Client: What surface of the target does the binder cover?

Consultant: The target is a heme-binding protein, or possibly one domain of it. The binder lies across a helical stretch and nearby loops, which present aromatic rings and prolines flanked by arginines.

Client: These are the sequences.

Target: MTERQPYRVVARHPGFELRRYPPHLVAEVRVHGSFESAANEAFRPLARYLSGANRSRRAVSVTSPAGEESAGSERIAMTAPVLQEEGDRPGSWLVQFVMPAGFTPATLPEPKDPLVTTREVPGQLAAAMRFSGRWTARAFERRATALGRAVTAAGLRPTDAVRYARFDPPWKPWFLRRNEVVLPVAE

Starting minibinder, 64 residues: DDDDDRDNARLRARAWDLLERFSDRQALKGPAGVELARKAFFLFFKSQDNPDAIRRLIAEVERQ

Co-folded model of the target and the binder:
Amino acid sequence: MTERQPYRVVARHPGFELRRYPPHLVAEVRVHGSFESAANEAFRPLARYLSGANRSRRAVSVTSPAGEESAGSERIAMTAPVLQEEGDRPGSWLVQFVMPAGFTPATLPEPKDPLVTTREVPGQLAAAMRFSGRWTARAFERRATALGRAVTAAGLRPTDAVRYARFDPPWKPWFLRRNEVVLPVAE
Amino acid sequence: DDDDDRDNARLRARAWDLLERFSDRQALKGPAGVELARKAFFLFFKSQDNPDAIRRLIAEVERQ
């Protein structure tokens, strides 16, 4: 994993960084199950999307004397972090891969798998708390609670649900992992 | 939505849990252990639609 989701640190507070995230694109899958299993279950359809289960929009610019052609497929680089947030009901999770910053809505390949969707996430101000450790619901939930309290104590107002960020592969030793909870706040 | 899909998801979850514990043990052996864990996870990701392959992976990891 080489590219990380860009952001600018605008302030440091007790317990978190305040960051400005630019608009970005995600590829997203809804999965059902435990917090712990969600990223695992989502990985295959998302990884397939990155590795060619898509229709490239860049190939549409290739001139063809016979007329319009379907776009070919494109390899898309993996980035960090992998994001997870609650879905629309208990036991439902959204898992997202952040697309490399060079893509735009016009250039991002269309998924072939109906389970995979893409969307643009608007630029946002957000509080982020970094921590290390295993990927358990308890560890992330404790940090999300602590972040919510710190954000409120700083006089900031949450505007959306917390998201959970995993920066490392599952074979990275748990004590070396970078994990985050990220909570969007009002401008 | 049948019992086979739920059984396969449970099998994948069990394999994942086992692989995490395996990876923790291997990491204590240094970079070679991390590489072995990476290969085991890579095999798991390639095998997710094949329950027999996952069962074989579980058995192999348990012998380690």

How do they meet?

Consultant: The structures and binding effects are all model predictions, so experiments might show something different. On the binder's first helix, W16 rests against target N40 and P170, and A27 against P173, while R12 and D24 form salt bridges with target E41 and R134, respectively. On its second helix, V34 meets target P173, R38 meets W171, F41 meets P170 and W171, and F45 meets F43. In the following loop, binder Q48 lies against target R44, and D49 pairs with target R44 and R48.

Client: Call the best design at any point the parent sequence. How would you classify the mutant with E20R and D24V: affinity-enhancing, affinity-reducing or neutral?

Consultant: Strongly affinity-reducing, by prediction. In the first helix, binder E20 only grazes target W135, but D24 pairs with target R134. The mutant cannot be placed reliably on the target. Removing that salt bridge and adding a positive charge near an arginine could both hurt, though their effects cannot be separated here.

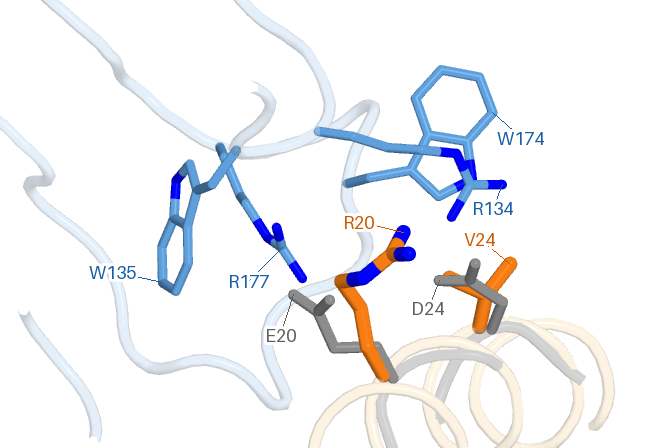
E20R and D24V overlaid on the parent's pose near target R134, W135, W174 and R177, with old side chains gray, new ones orange and target residues blue. These views use one predicted model apiece and draw its polar contacts as dashes; only those that persist from model to model count as bonds in the text.

Client: Does N8D favour or disfavour binding?

Consultant: It is predicted to do neither. Position 8, in the binder's first helix, has no lasting target contact as either amide or acid. Elsewhere, binder F42 comes against target W171, without any overall benefit. The parent sequence keeps N8.

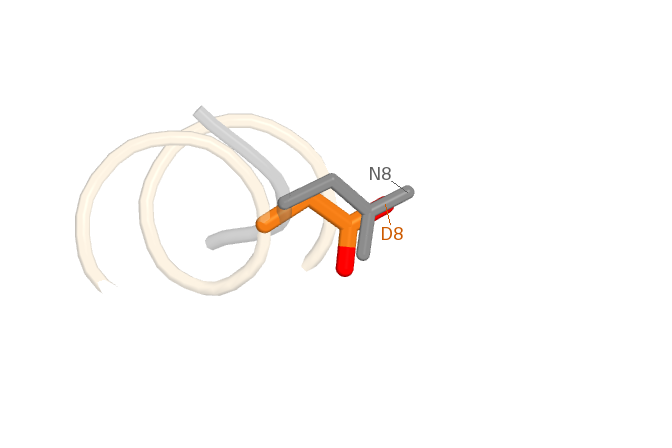
N8D, with no target residue near enough to show.

Client: Would F45V be preferred over the parent sequence?

Consultant: No, the parent is predicted to bind better. Binder F45 reaches from the second helix to target F43, ring against ring. With valine, the binding arrangement becomes uncertain. Valine is still hydrophobic, but probably too short to fill that space.

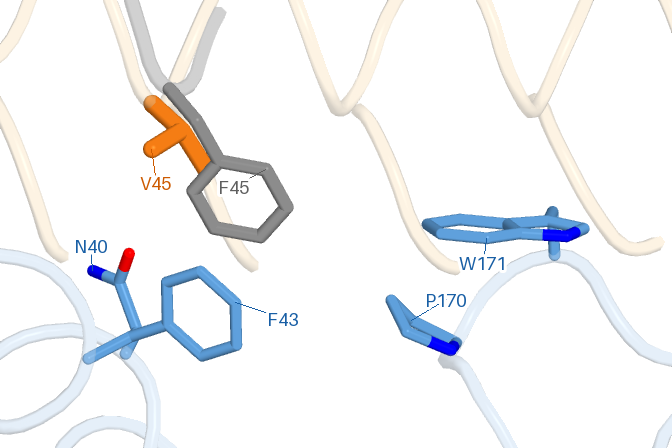
F45V with target N40, F43, P170 and W171.

Client: Will F45D let the binder engage the target more strongly?

Consultant: No, much less strongly in the model, and again no dependable pose emerges. Aspartate gives up the ring that meets target F43 and would put a charge against a nonpolar surface. That may be why it fares even worse than valine. F45 stays.

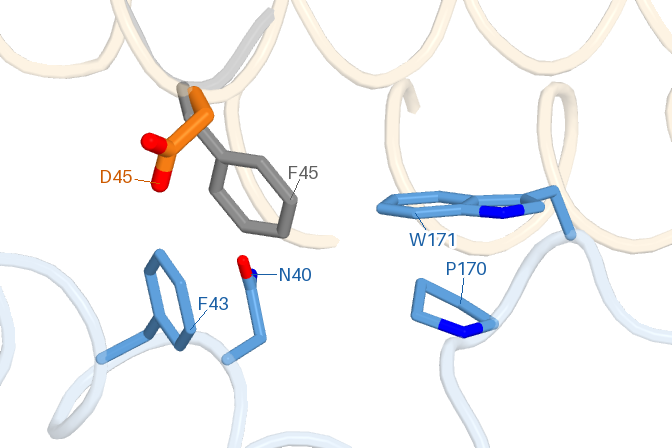
F45D overlaid on the parent's pose, with target N40, F43, P170 and W171.

Client: Would A37L be a step backward?

Consultant: Yes, predicted binding worsens. Binder A37, in the second helix, just brushes target W171, and with leucine the placement is unreliable. Extra hydrophobic bulk helps only where there is room, and I infer that there is little here.

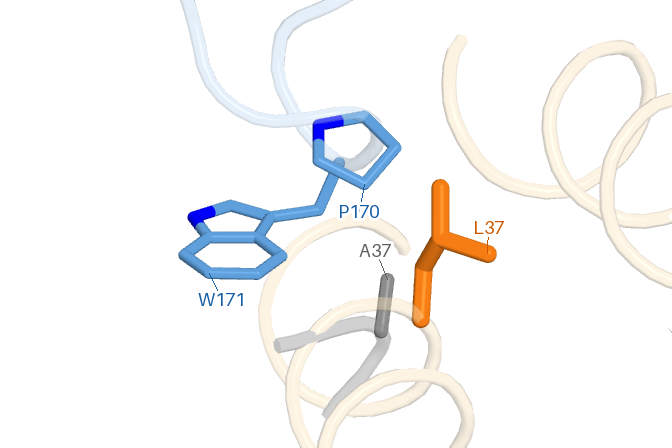
A37L beside target P170 and W171.

Client: What do L36K and F42V together do to affinity?

Consultant: They raise the predicted affinity, so this mutant becomes the parent sequence. Both positions are in the binder's second helix, and neither holds a steady target contact before or after, so contacts do not explain the gain. Lysine may suit an exposed position better than leucine, or valine may relieve crowding, but neither change can be credited alone.

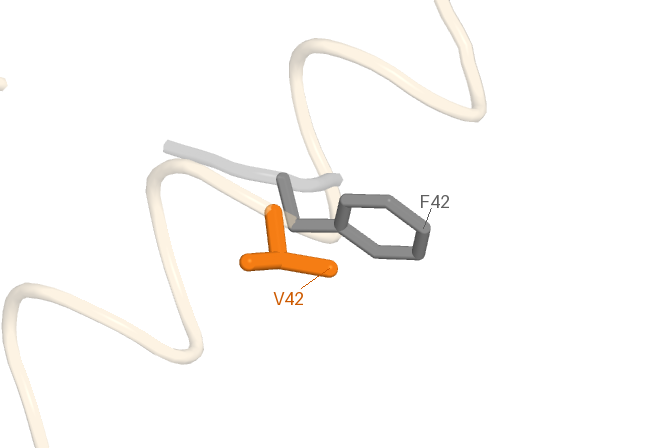
The F42V change, with no target residue close enough to appear.

Client: How would you classify F41V?

Consultant: As sharply affinity-reducing in the prediction. Binder F41, in the second helix, lies against target P170 and W171, and the valine mutant has no trustworthy pose. An aromatic face stacks well against proline and tryptophan rings, and a small branched side chain probably cannot cover them.

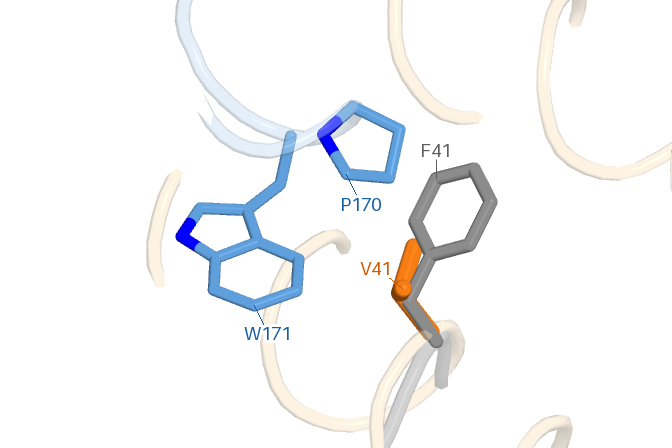
F41V overlaid on the parent's pose, next to target P170 and W171.

Client: Does F41W favour or disfavour binding?

Consultant: It favours binding in the model, and joins L36K and F42V in the parent sequence. Tryptophan meets the same target P170 and W171 as phenylalanine, and its broader ring plausibly covers them more fully. The gain comes even though binder W16 loses touch with target P170, and binder F44 with target N40. The quality of a contact may matter more than a longer set of contacts.

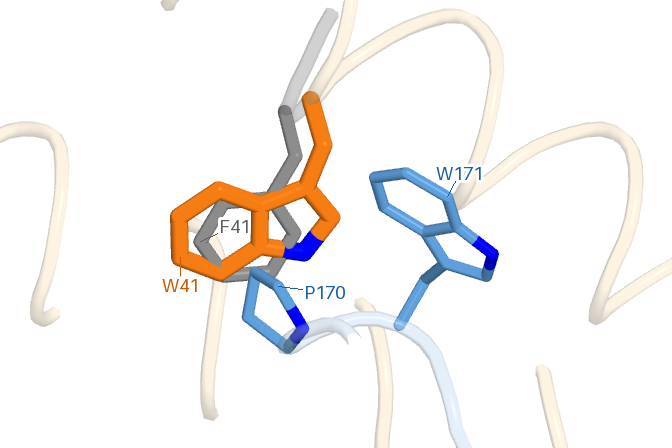
F41W with target P170 and W171.

Client: Would W16R be preferred over this parent sequence?

Consultant: No, the parent is expected to bind far better. Binder W16 still rests on target N40 from the first helix, and with arginine the model finds no convincing placement. A flexible, charged side chain is probably a poor substitute for the broad ring, which may also help brace the binder's helices.

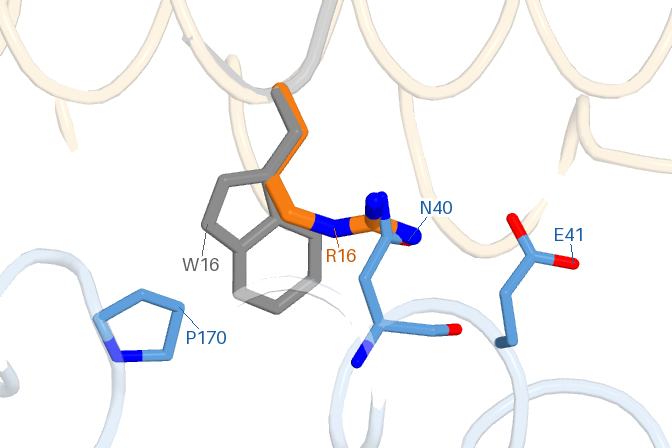
W16R overlaid on the parent's pose, near target N40, E41 and P170.

Client: Will R38I with W41F make the binder engage more strongly?

Consultant: No, far less strongly by prediction, with the pose left in doubt. In the second helix, binder R38 lies against target W171, and W41 against both P170 and W171, so both changes disturb the same patch. Returning to phenylalanine undoes an earlier gain, but that residue did support a stable pose before. This casts suspicion on isoleucine without isolating it.

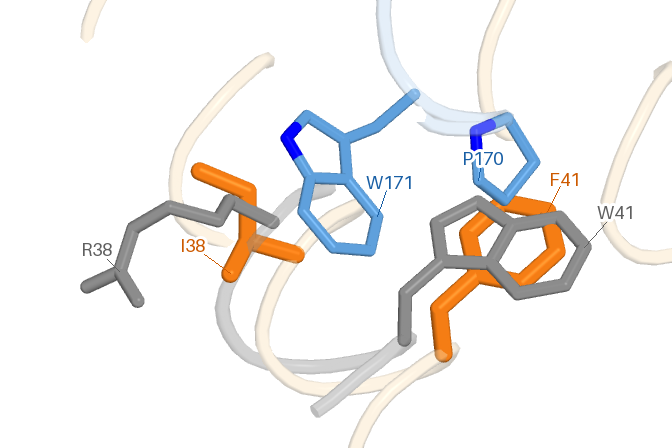
R38I and W41F beside target P170 and W171.

Client: Would R38D alone be a step backward?

Consultant: Yes, predicted binding worsens greatly, and the binder has no reliable position. Arginine can lay its long chain and flat, positive tip along a tryptophan such as target W171. Aspartate is short and negative, so it presumably offers that electron-rich ring very little.

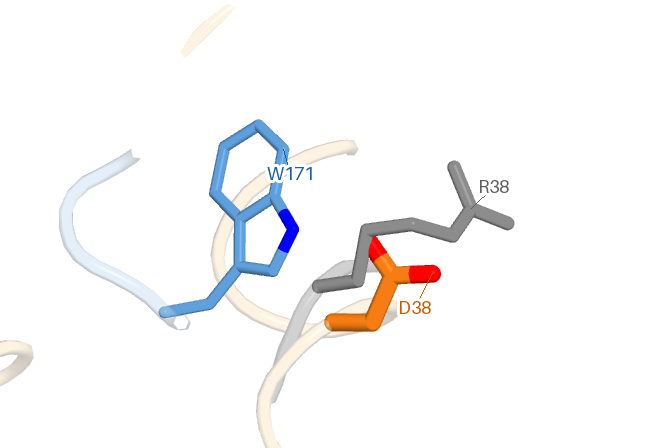
R38D next to target W171.

Client: What does R38L do to affinity?

Consultant: It greatly reduces the predicted affinity. Leucine still touches target W171, as arginine does, so hydrophobic contact alone seems insufficient. Every replacement at binder position 38 lacks arginine's reach and positive charge, which suggests that these matter, perhaps through a cation–π attraction. R38 stays.

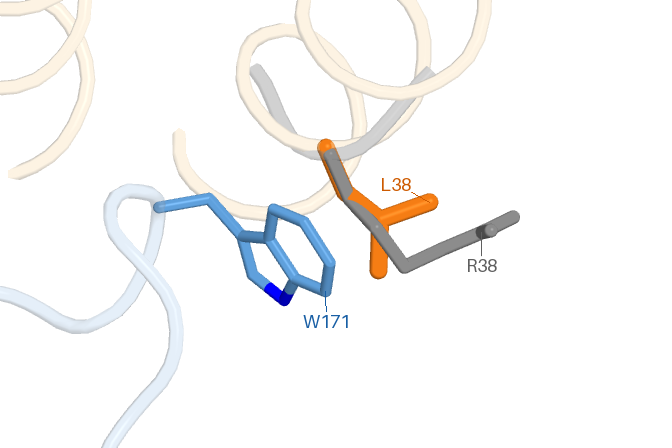
R38L next to target W171.

Client: How would you classify N50D?

Consultant: As affinity-enhancing in the prediction, and it is carried into the parent sequence. Binder position 50 is in the loop after the second helix and makes no steady target contact as either residue. It does neighbour D49, which pairs with target R44 and R48. Extra negative charge near those arginines might help from a distance, but no direct contact confirms that.

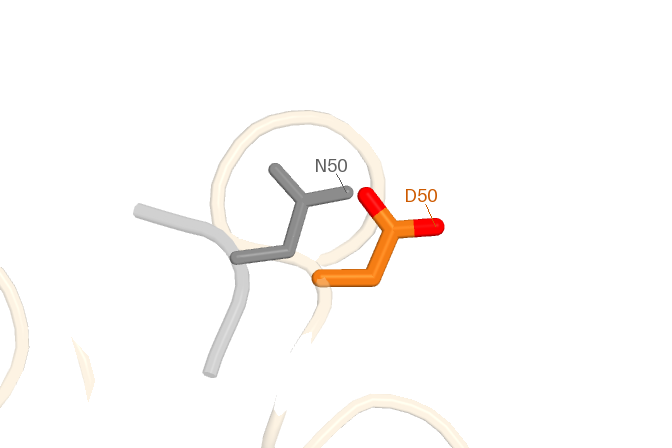
N50D, with no target residue near enough to show.

Client: Does D5E favour or disfavour binding?

Consultant: It does neither, as modelled. Binder D5, early in the first helix, has no lasting target contact, while the longer glutamate forms a salt bridge with target R44. An exposed ion pair competes with water and restrains a flexible side chain, which may cancel its benefit. The parent sequence keeps D5.

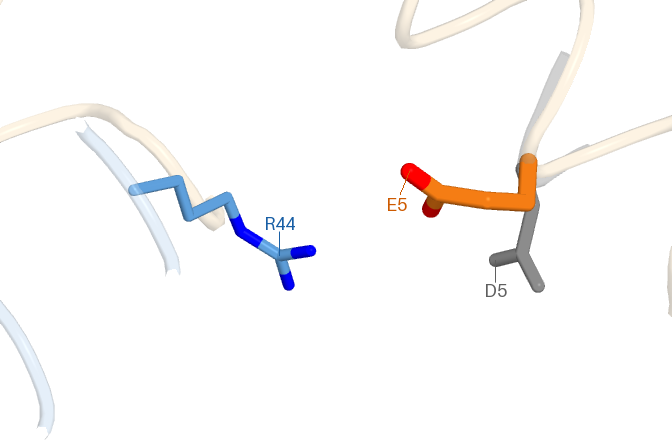
D5E with target R44.

Client: Would E20N with L43R be preferred over the parent sequence?

Consultant: No, the parent is predicted to bind much better, and the mutant's placement is uncertain. Neither binder E20, in the first helix, nor binder L43, in the second, has a steady target contact in the parent, so no lost contact explains this. Both changes make the binder more positive, which could be unwelcome on an arginine-rich surface, but this mutant cannot show which matters.

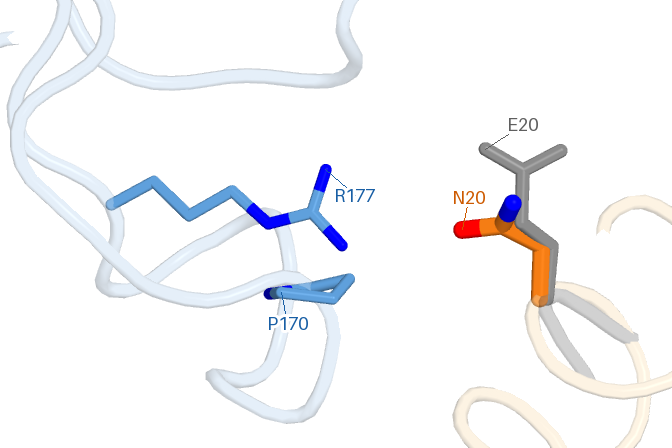
The E20N change overlaid on the parent's pose, near target P170 and R177.

Client: Will L43R by itself let the binder engage more strongly?

Consultant: No, much less strongly in the model, again without a dependable pose. It is therefore enough to account for the previous loss, leaving the effect of E20N unknown. Since binder L43 makes no regular target contact, it may be supporting the binder's own fold, where a charged replacement could disrupt hydrophobic packing.

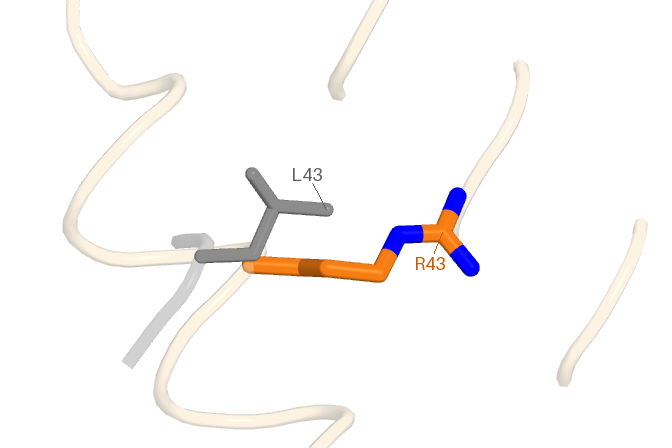
L43R, with no target residue close enough to appear.

Client: Would D3E be a step backward?

Consultant: No, the prediction is more like standing still. Position 3, near the start of the binder's first helix, keeps its negative charge and has no steady target contact either way. The extra length appears irrelevant, and the parent sequence keeps D3.

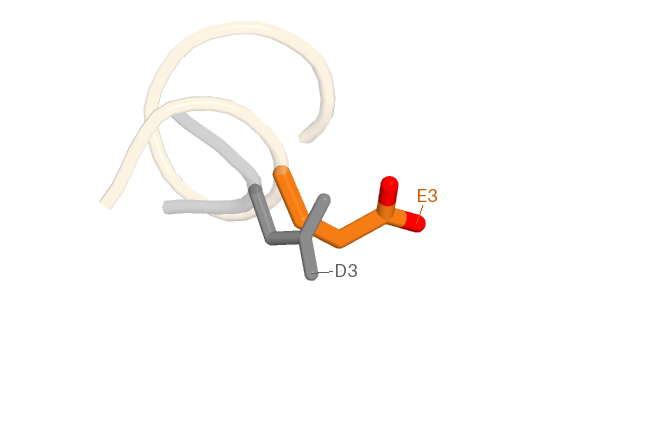
D3E, with no target residue near enough to show.

Client: What do S23W and W41L together do to affinity?

Consultant: They reduce the predicted affinity severely, and no reliable pose remains. Binder S23, in the first helix, only skims target P170 and W171, while W41 lies firmly against them. Leucine removes that aromatic face, and a tryptophan at 23 does not make up for it and might crowd the loop. The loss fits the F41V result, although the blame cannot be divided.

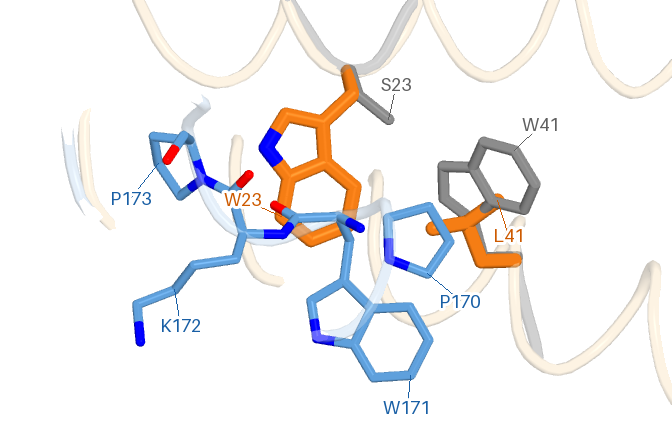
S23W and W41L overlaid on the parent's pose, with target P170, W171, K172 and P173.

Client: Which design comes out best overall?

Consultant: The one carrying L36K, F41W, F42V and N50D. It is predicted to bind far better than the starting design, and its interface is modelled with confidence.

Final sequence: DDDDDRDNARLRARAWDLLERFSDRQALKGPAGVEKARKAWVLFFKSQDDPDAIRRLIAEVERQ

In this complex, binder V42 also touches target W171, and F45 reaches P170 and W171 as well as F43. Binder Q48 lies against target F43 and R44 and makes a backbone hydrogen bond with R44. Binder R12 now sits against target R44, despite their like charges, instead of pairing with E41.

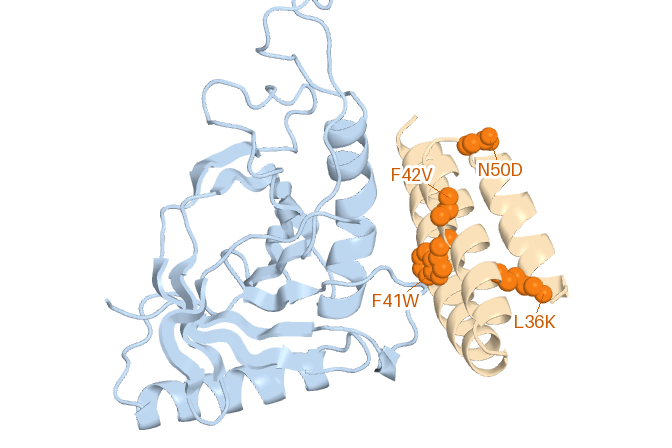
The whole final complex, with the target pale blue, the binder pale orange and the side chains that differ from the start as orange spheres.

Client: So what does this target want from a binder?

Consultant: The predictions favour aromatic cover for target P170, W171 and F43, with tryptophan at binder position 41 and phenylalanine at 45. They also favour arginine at 38 against target W171, and tryptophan at 16 against target N40. Around that centre, the best design keeps small nonpolar A27 and V34 against target P173, and acids facing the target's arginines: D24 for R134 and D49 for R44 and R48. Aspartate is also favoured at 50, though it makes no steady contact.

The predictions argue against shrinking the aromatic side chains or making them charged, replacing R38 with an acid or an aliphatic residue, enlarging A37 to leucine, or putting arginine at binder position 43. Changes near the binder's N-terminus make little predicted difference, even when they add a salt bridge.